The target was an ACT domain-containing protein from Ruegeria, or possibly one domain of it. Its site was mostly helical, formed by the C-terminal helix and tail with helices from the start and middle of the chain.

Target sequence: MNDPVFETKAMIAGMRPAIQPGEFAFVIWPKDKVWPKGTRASIVEAEGLSLVVPIDAAPSDALAMRCITLQVHSSLEGVGLMAAVSDTLAKSGIPANVIAGYHHDHVFVPTHQAQSALDLLMTLQQSAME

Starting binder, a 119-residue nanobody (VHH): QVQLQESGGGLVQAGGSLRLSCAASGFTISIRVMGWYRQAPGKEREFVAAIRRSGGANYADSVKGRFTISRDNAKNTVYLQMNSLKPEDTAVYYCAAFLITESSVDLYWGQGTQVTVSS

In silico complex, binder last:
Amino acid sequence: MNDPVFETKAMIAGMRPAIQPGEFAFVIWPKDKVWPKGTRASIVEAEGLSLVVPIDAAPSDALAMRCITLQVHSSLEGVGLMAAVSDTLAKSGIPANVIAGYHHDHVFVPTHQAQSALDLLMTLQQSAME
Amino acid sequence: QVQLQESGGGLVQAGGSLRLSCAASGFTISIRVMGWYRQAPGKEREFVAAIRRSGGANYADSVKGRFTISRDNAKNTVYLQMNSLKPEDTAVYYCAAFLITESSVDLYWGQGTQVTVSS
Repeated sequence: MNDPVFETKAMIAGMRPAIQPGEFAFVIWPKDKVWPKGTRASIVEAEGLSLVVPIDAAPSDALAMRCITLQVHSSLEGVGLMAAVSDTLAKSGIPANVIAGYHHDHVFVPTHQAQSALDLLMTLQQSAME
Repeated sequence: QVQLQESGGGLVQAGGSLRLSCAASGFTISIRVMGWYRQAPGKEREFVAAIRRSGGANYADSVKGRFTISRDNAKNTVYLQMNSLKPEDTAVYYCAAFLITESSVDLYWGQGTQVTVSS
């Protein structure tokens, strides 16, 4: 059966995207090394430990990213919000790297594209309010 | 078939004016958020203006007071009136439509129209 469009639309309408201070990078990290202060996320993969760290803790050639937090609360069983966000960014050539927090979703985009991404998500929010 | 066709670009002296048009087909603009974005060479595409279903408008700070977005629902056309143009406004201008349906959330771009502002 169809997802409740109004639920997804309501989540988009309330998402209030906000760019967070600082730059970050996705890195591989030695399992036995102390994590940098300000580490935002971790995931264990077959190849090792992946972290999202402040840019000053990353290799000099790492892709610098900004974090856009979606301020709407969503459940882990919710659908549609991240599909809409990711599709919008993809259609403008902006890679979206999403991390689901307990309270909010966080979208990491390359720094040089961060303002464009924020602008698009603000317009997407406005479209859902209509 | 959703299509957006921009027109009205060209070469203009600083301080001059241009009016861009975006003719839409395959959907009705009056129930959608419609927008204008621009892309200068070597830069990312940036927001310029959007018009909501209600008729209210939002503008980038860099164009506020100089540019006006409007629409003609009978012609299914969105406009961007650009006054007091500056060389920094030189870019390809794109019309955008945000379509939210039961089955999709879609962003459509037009082909773009070149605006060149000379000093």

Nothing was measured: the structures were predicted, and every binding outcome was inferred from them. Numbering is sequential along each chain rather than by an antibody scheme. Each design was made from the current lead, the best design up to that point.

The first design combined R32D in CDR1 with R52K in CDR2 and was predicted to strengthen binding. Arg32 had made no steady contact, whereas Asp32 hydrogen-bonded to the target's Ser127 and lay against its Glu130. Lys52 rested on target Glu130 as the arginine had, and framework Tyr37 gained a hydrogen bond to the backbone of target Asp119. The new contacts suggested position 32 as the source of the gain, though it was not changed alone. Both substitutions were carried forward.

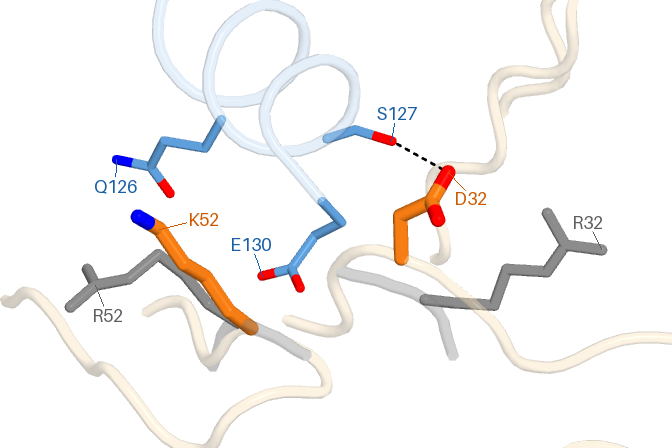
R52K and R32D near target Gln126, Ser127 and Glu130, with old side chains gray, new ones orange and target residues blue. Here and below, any dashes link polar atoms that lie close in one sampled model; the text goes by what most predictions agree on, which may be fewer bonds.

With L99V, V105Y and L107W in CDR3, computed binding went down sharply. In the current lead, Val105 sat against target Ala84 and Leu124, Leu107 met target Lys91, and Leu99 only grazed target Ser127. The variant could not be placed reliably. Its large aromatic rings may have crowded the interface, but there were no dependable contacts to confirm this.

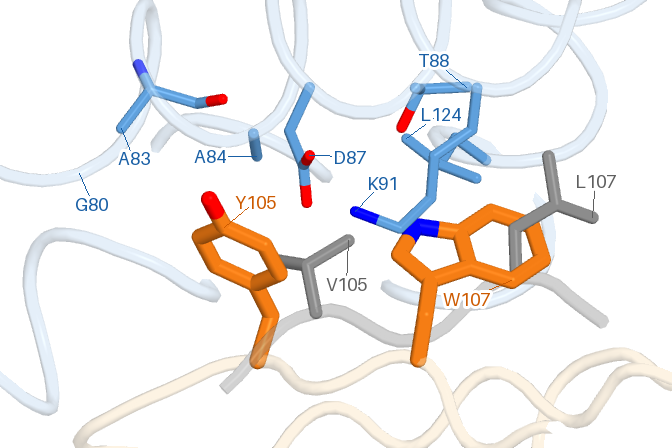
V105Y and L107W beside target Ala84, Asp87, Thr88, Lys91 and Leu124.

D32K and V33I in CDR1, with I100L in CDR3, made a much poorer predicted binder. Ile100 had spanned two target helices, touching Lys9 and Ile12 on one and Leu124, Ser127 and Ala128 on the other. Leucine, the same size but branched differently, reached only Lys9. Lys32 lost the hydrogen bond to target Ser127 and put a positive charge near that same target lysine. Either change could have outweighed the contact that Ile33 added with target Thr123.

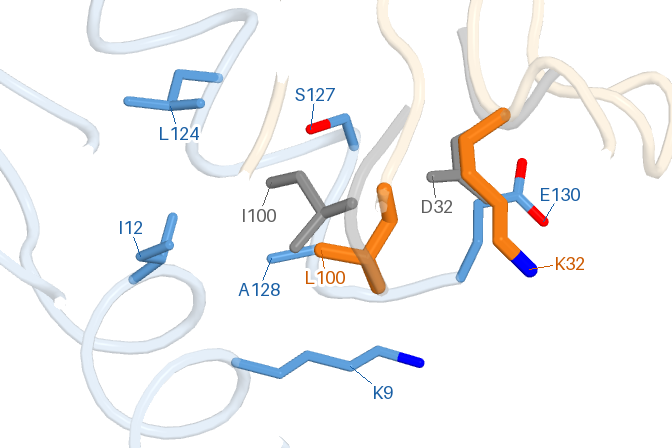
I100L and D32K with target Lys9, Ile12, Leu124, Ser127, Ala128 and Glu130.

N58Y in CDR2, together with S103D and D106E in CDR3, was predicted to improve binding. Asn58 had hydrogen-bonded to target Gln126, and Tyr58 packed against it instead, an aromatic ring offering a broad face for a glutamine to lie on. Position 103 had no steady contact before or after, and Glu106 brushed target Lys91 as the aspartate had. The ring was a plausible but unproven cause. This design became the current lead.

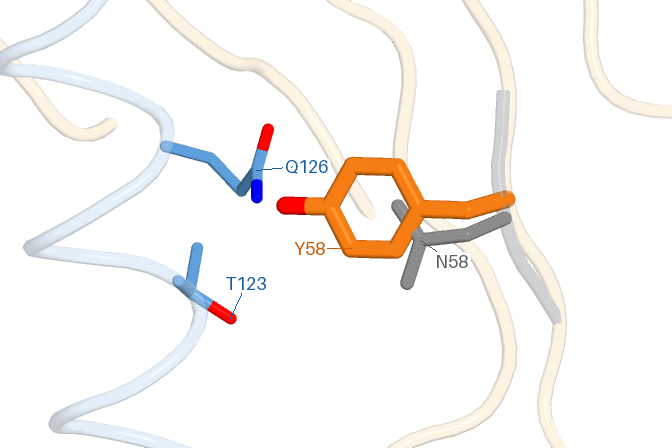
N58Y next to target Thr123 and Gln126.

Pairing R53L in CDR2 with V105P in CDR3 was predicted to weaken binding. Leu53 gave up the arginine's light contact with target Glu130. Pro105 still met target Ala84 but lost the valine's packing against target Leu124 and its backbone hydrogen bond to target Lys91. The binder's Asp32 also lost its hydrogen bond, and Val33 left target Thr123. The cost could not be assigned to either substitution.

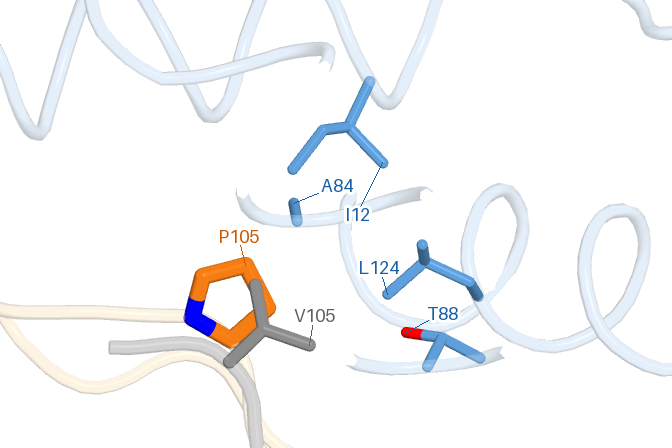
V105P among target Ile12, Ala84, Thr88 and Leu124.

Computed binding fell steeply with S54Q in CDR2 and F98L and L107T in CDR3. Ser54 had hydrogen-bonded to target Glu130, Phe98 had covered target Thr123 and Leu124, and Leu107 had lain along target Lys91. No trustworthy arrangement emerged for the variant. Shrinking two hydrophobic side chains may have removed needed packing, although the change at position 54 could also have contributed.

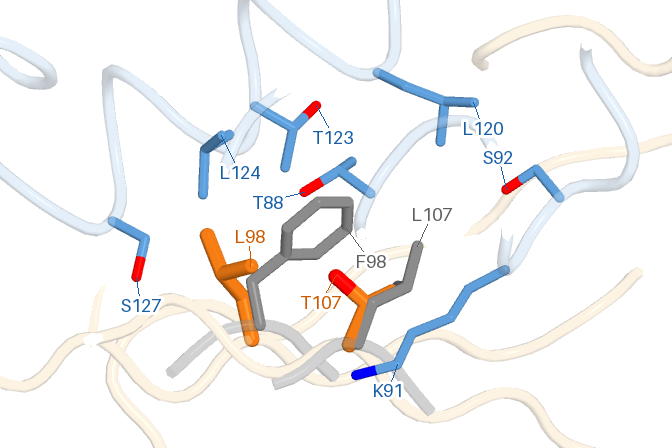
F98L and L107T, with the variant laid onto the earlier design's pose, near target Lys91, Leu120, Thr123 and Leu124.

A design with S54E in CDR2 and F98H and L99R in CDR3 was predicted to impair binding severely. Its position on the target was uncertain, so any explanation rested on the old contacts. Glutamate put an acid where serine had bonded to target Glu130, histidine offered a more polar ring to target Leu124, and arginine added a long, charged side chain where leucine had skimmed target Ser127.

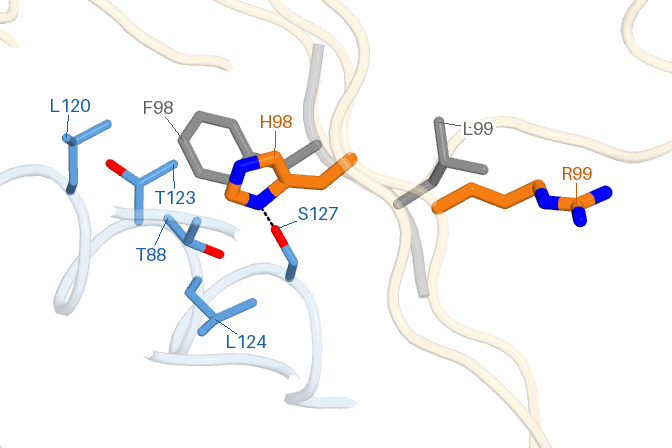
F98H and L99R with target Thr88, Leu120, Thr123, Leu124 and Ser127.

D32R, Y58N and D103V, one in each CDR, gave a far poorer predicted binder. The first two restored starting residues, removing the aspartate that met target Ser127 and Glu130 and the ring that lay on target Gln126. Asp103 had no steady partner. The complex could not be modelled with confidence, which the contacts did not fully explain, since the starting nanobody had docked with both Arg32 and Asn58.

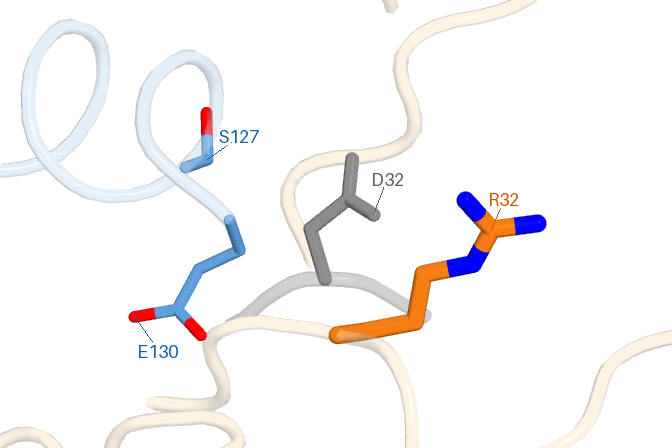
D32R beside target Ser127 and Glu130.

When D32R in CDR1 was combined with R53L and S54T in CDR2, computed binding dropped a long way. All three replaced residues had been in reach of target Glu130: Asp32 packed against it, Arg53 touched it lightly and Ser54 hydrogen-bonded to it. The variant had no reliable placement, perhaps because so much of the surface facing the target's tail changed at once.

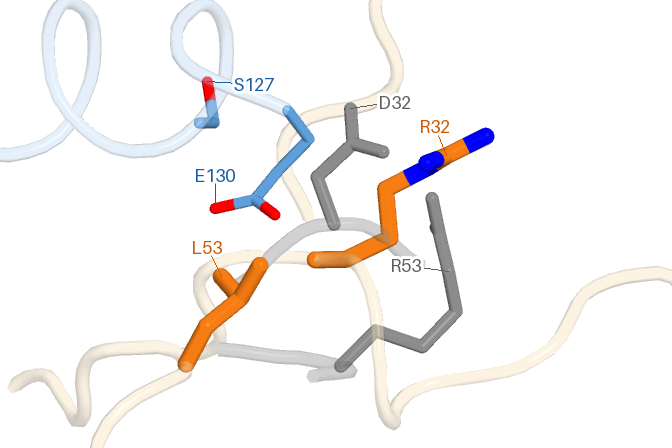
D32R and R53L near target Ser127 and Glu130.

Y58P in CDR2, with L99V and V105Y in CDR3, was predicted to weaken binding greatly. Pro58 hardly reached target Gln126, Val99 had no steady contact, and Asp32 lost its hydrogen bond to target Ser127 and its contact with target Glu130. Tyr105 kept target Ala84 but traded the target's Leu124 and Lys91 for its Thr8 and Ile12. The binder's Glu106 gained a salt bridge to target Lys91 while approaching the like-charged target Asp87. Proline may have disturbed its strand as well as removing the ring, but L99V and V105Y had also appeared together in an earlier poor design.

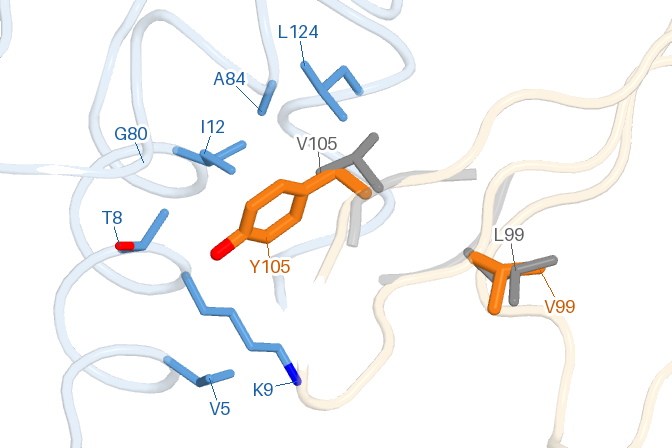
V105Y and L99V with target Thr8, Lys9, Ile12, Ala84 and Leu124.

The neighbouring CDR1 substitutions D32L and V33K were predicted to impair binding heavily. Leucine could not reproduce the aspartate's side-chain hydrogen bonding, and lysine brought length and charge to a spot where valine had fitted against target Thr123, Gln126 and Ser127. These remained possible reasons only, as the variant settled into no convincing position.

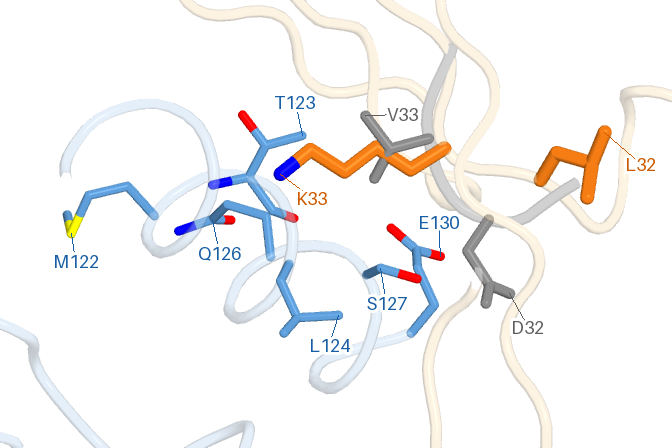
V33K and D32L, with the variant laid onto the earlier design's pose, near target Thr123, Gln126, Ser127 and Glu130.

V33L in CDR1 and G56T in CDR2 left computed binding about the same. Leu33 met the same target residues as valine, and position 56 stayed without a steady contact. The binder's Lys52 gained hydrogen bonds to the backbone of target Gln126 and Met129, while Asp32 lost its bond to target Ser127 and its contact with target Glu130. Gains and losses may have cancelled, and the current lead stayed as it was.

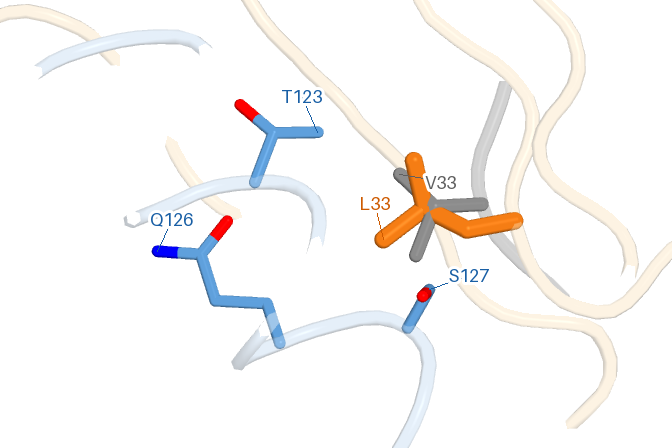
V33L against target Thr123, Gln126 and Ser127.

Combining V33L in CDR1 with T101D and V105P in CDR3 produced a better predicted binder. Thr101 had only grazed target Val5, whereas Asp101 formed a salt bridge with target Lys9. Leu33 kept the valine's partners, and Pro105 retained only target Ala84. Framework Tyr37 gained packing against target Asp119 and a hydrogen bond to the backbone of target Leu120. Asp32 lost its bond to target Ser127, so that bond appeared dispensable. The salt bridge was an attractive explanation, but no substitution was isolated. All three passed into the current lead.

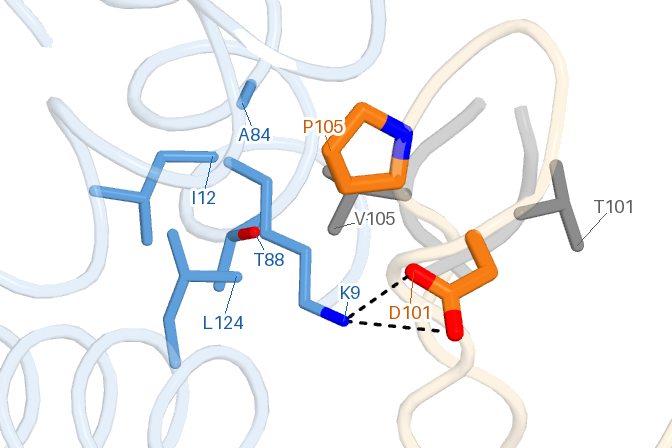
V105P and T101D among target Lys9, Ile12, Ala84, Thr88 and Leu124.

Y58F in CDR2 and D101T in CDR3 made little difference to predicted binding. Phe58 lay against target Gln126 as tyrosine had, suggesting that the hydroxyl was not needed. Thr101 gave up the salt bridge to target Lys9, and the binder's Tyr37 lost its bond to target Leu120. Unless phenylalanine compensated, neither interaction accounted for the preceding gain. The current lead was retained.

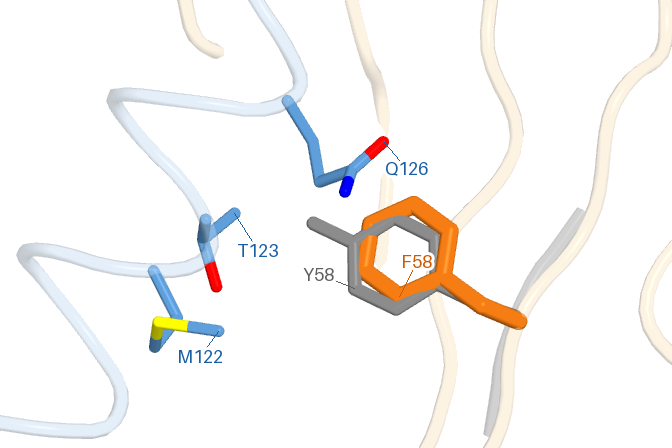
Y58F beside target Met122, Thr123 and Gln126.

With S54D in CDR2 and F98I and E106R in CDR3, computed binding went far down. The nanobody also sat differently on the target. Phe98 had covered target Thr123, Leu124 and Ser127, whereas Ile98 lay about a helical turn away, on the target's Asp119, Leu120 and Thr123. Asp54 lost the serine's light contact with target Glu130, and Arg106 packed against target Lys91. As with leucine and histidine at position 98, losing the phenyl ring was a likely factor, though never tested alone.

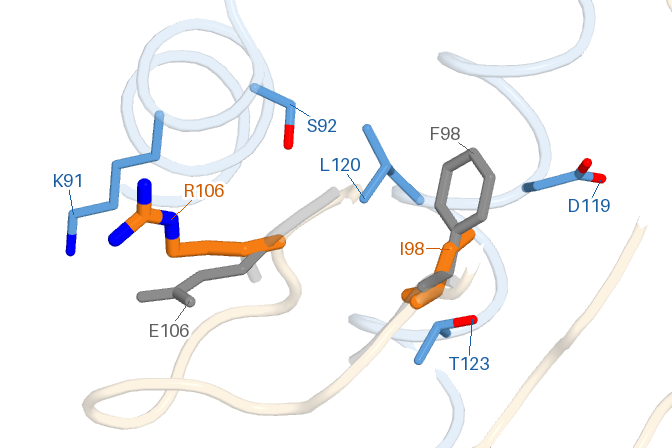
F98I and E106R, with the old binder laid onto the new pose, near target Lys91, Asp119, Leu120 and Thr123.

Restoring the starting CDR1 residues through D32R and L33V was predicted to weaken binding drastically. Asp32 had rested on target Ser127, and Leu33 on target Thr123, Gln126 and Ser127, but the variant could not be positioned with any certainty. Because Val33 had served in earlier leads, Arg32 was the likelier cause. A positive charge there may have been unfavorable near target Lys9, as the Lys32 model had suggested.

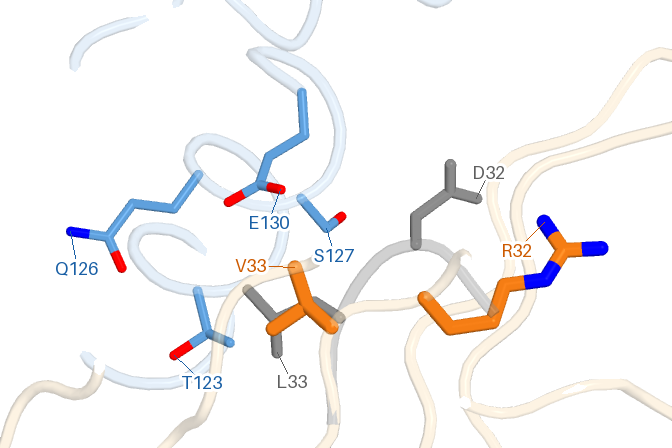
L33V and D32R with target Thr123, Gln126, Ser127 and Glu130.

The best design overall carried R32D, V33L, R52K, N58Y, T101D, S103D, V105P and D106E. It was a far better predicted binder than the starting nanobody, and its interface was modelled with moderate confidence.

Final sequence: QVQLQESGGGLVQAGGSLRLSCAASGFTISIDLMGWYRQAPGKEREFVAAIKRSGGAYYADSVKGRFTISRDNAKNTVYLQMNSLKPEDTAVYYCAAFLIDEDSPELYWGQGTQVTVSS

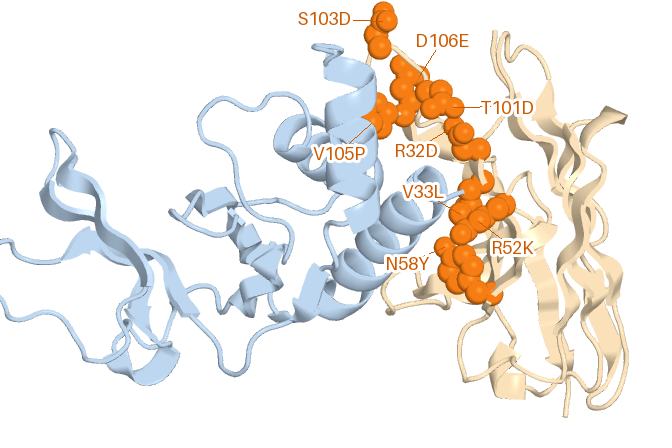
The whole final complex, with the target pale blue, the binder pale orange and the side chains that differ from the start as orange spheres.

The predictions favored a binder that covered the target's C-terminal helix with hydrophobic side chains of the appropriate shape. Phe98 lay over target Thr123, Leu124 and Ser127, and Ile100 linked that helix to target Lys9 and Ile12. Valine or leucine suited binder position 33, and tyrosine or phenylalanine suited position 58, against target Gln126. Aspartate was preferred at binder position 32, with Lys52 accompanying it in every improved design. The unchanged framework residues Tyr37, Glu44, Arg45, Phe47 and Trp109 held the rest of the helix, from target His112 to Thr123. An acid at binder position 101 paired with target Lys9 but appeared optional, and position 105 accepted valine or proline.

The predictions disfavored designs with arginine, lysine or leucine at binder position 32, lysine at 33, proline at 58, leucine at 100 or tyrosine at 105, along with those that replaced the binder's Arg53, Ser54, Phe98, Leu99 or Leu107. All of these substitutions came in combination, so some may have been harmless. The warnings best supported by both recurrence and contacts were against a positive charge at position 32 and the loss of the phenyl ring at position 98.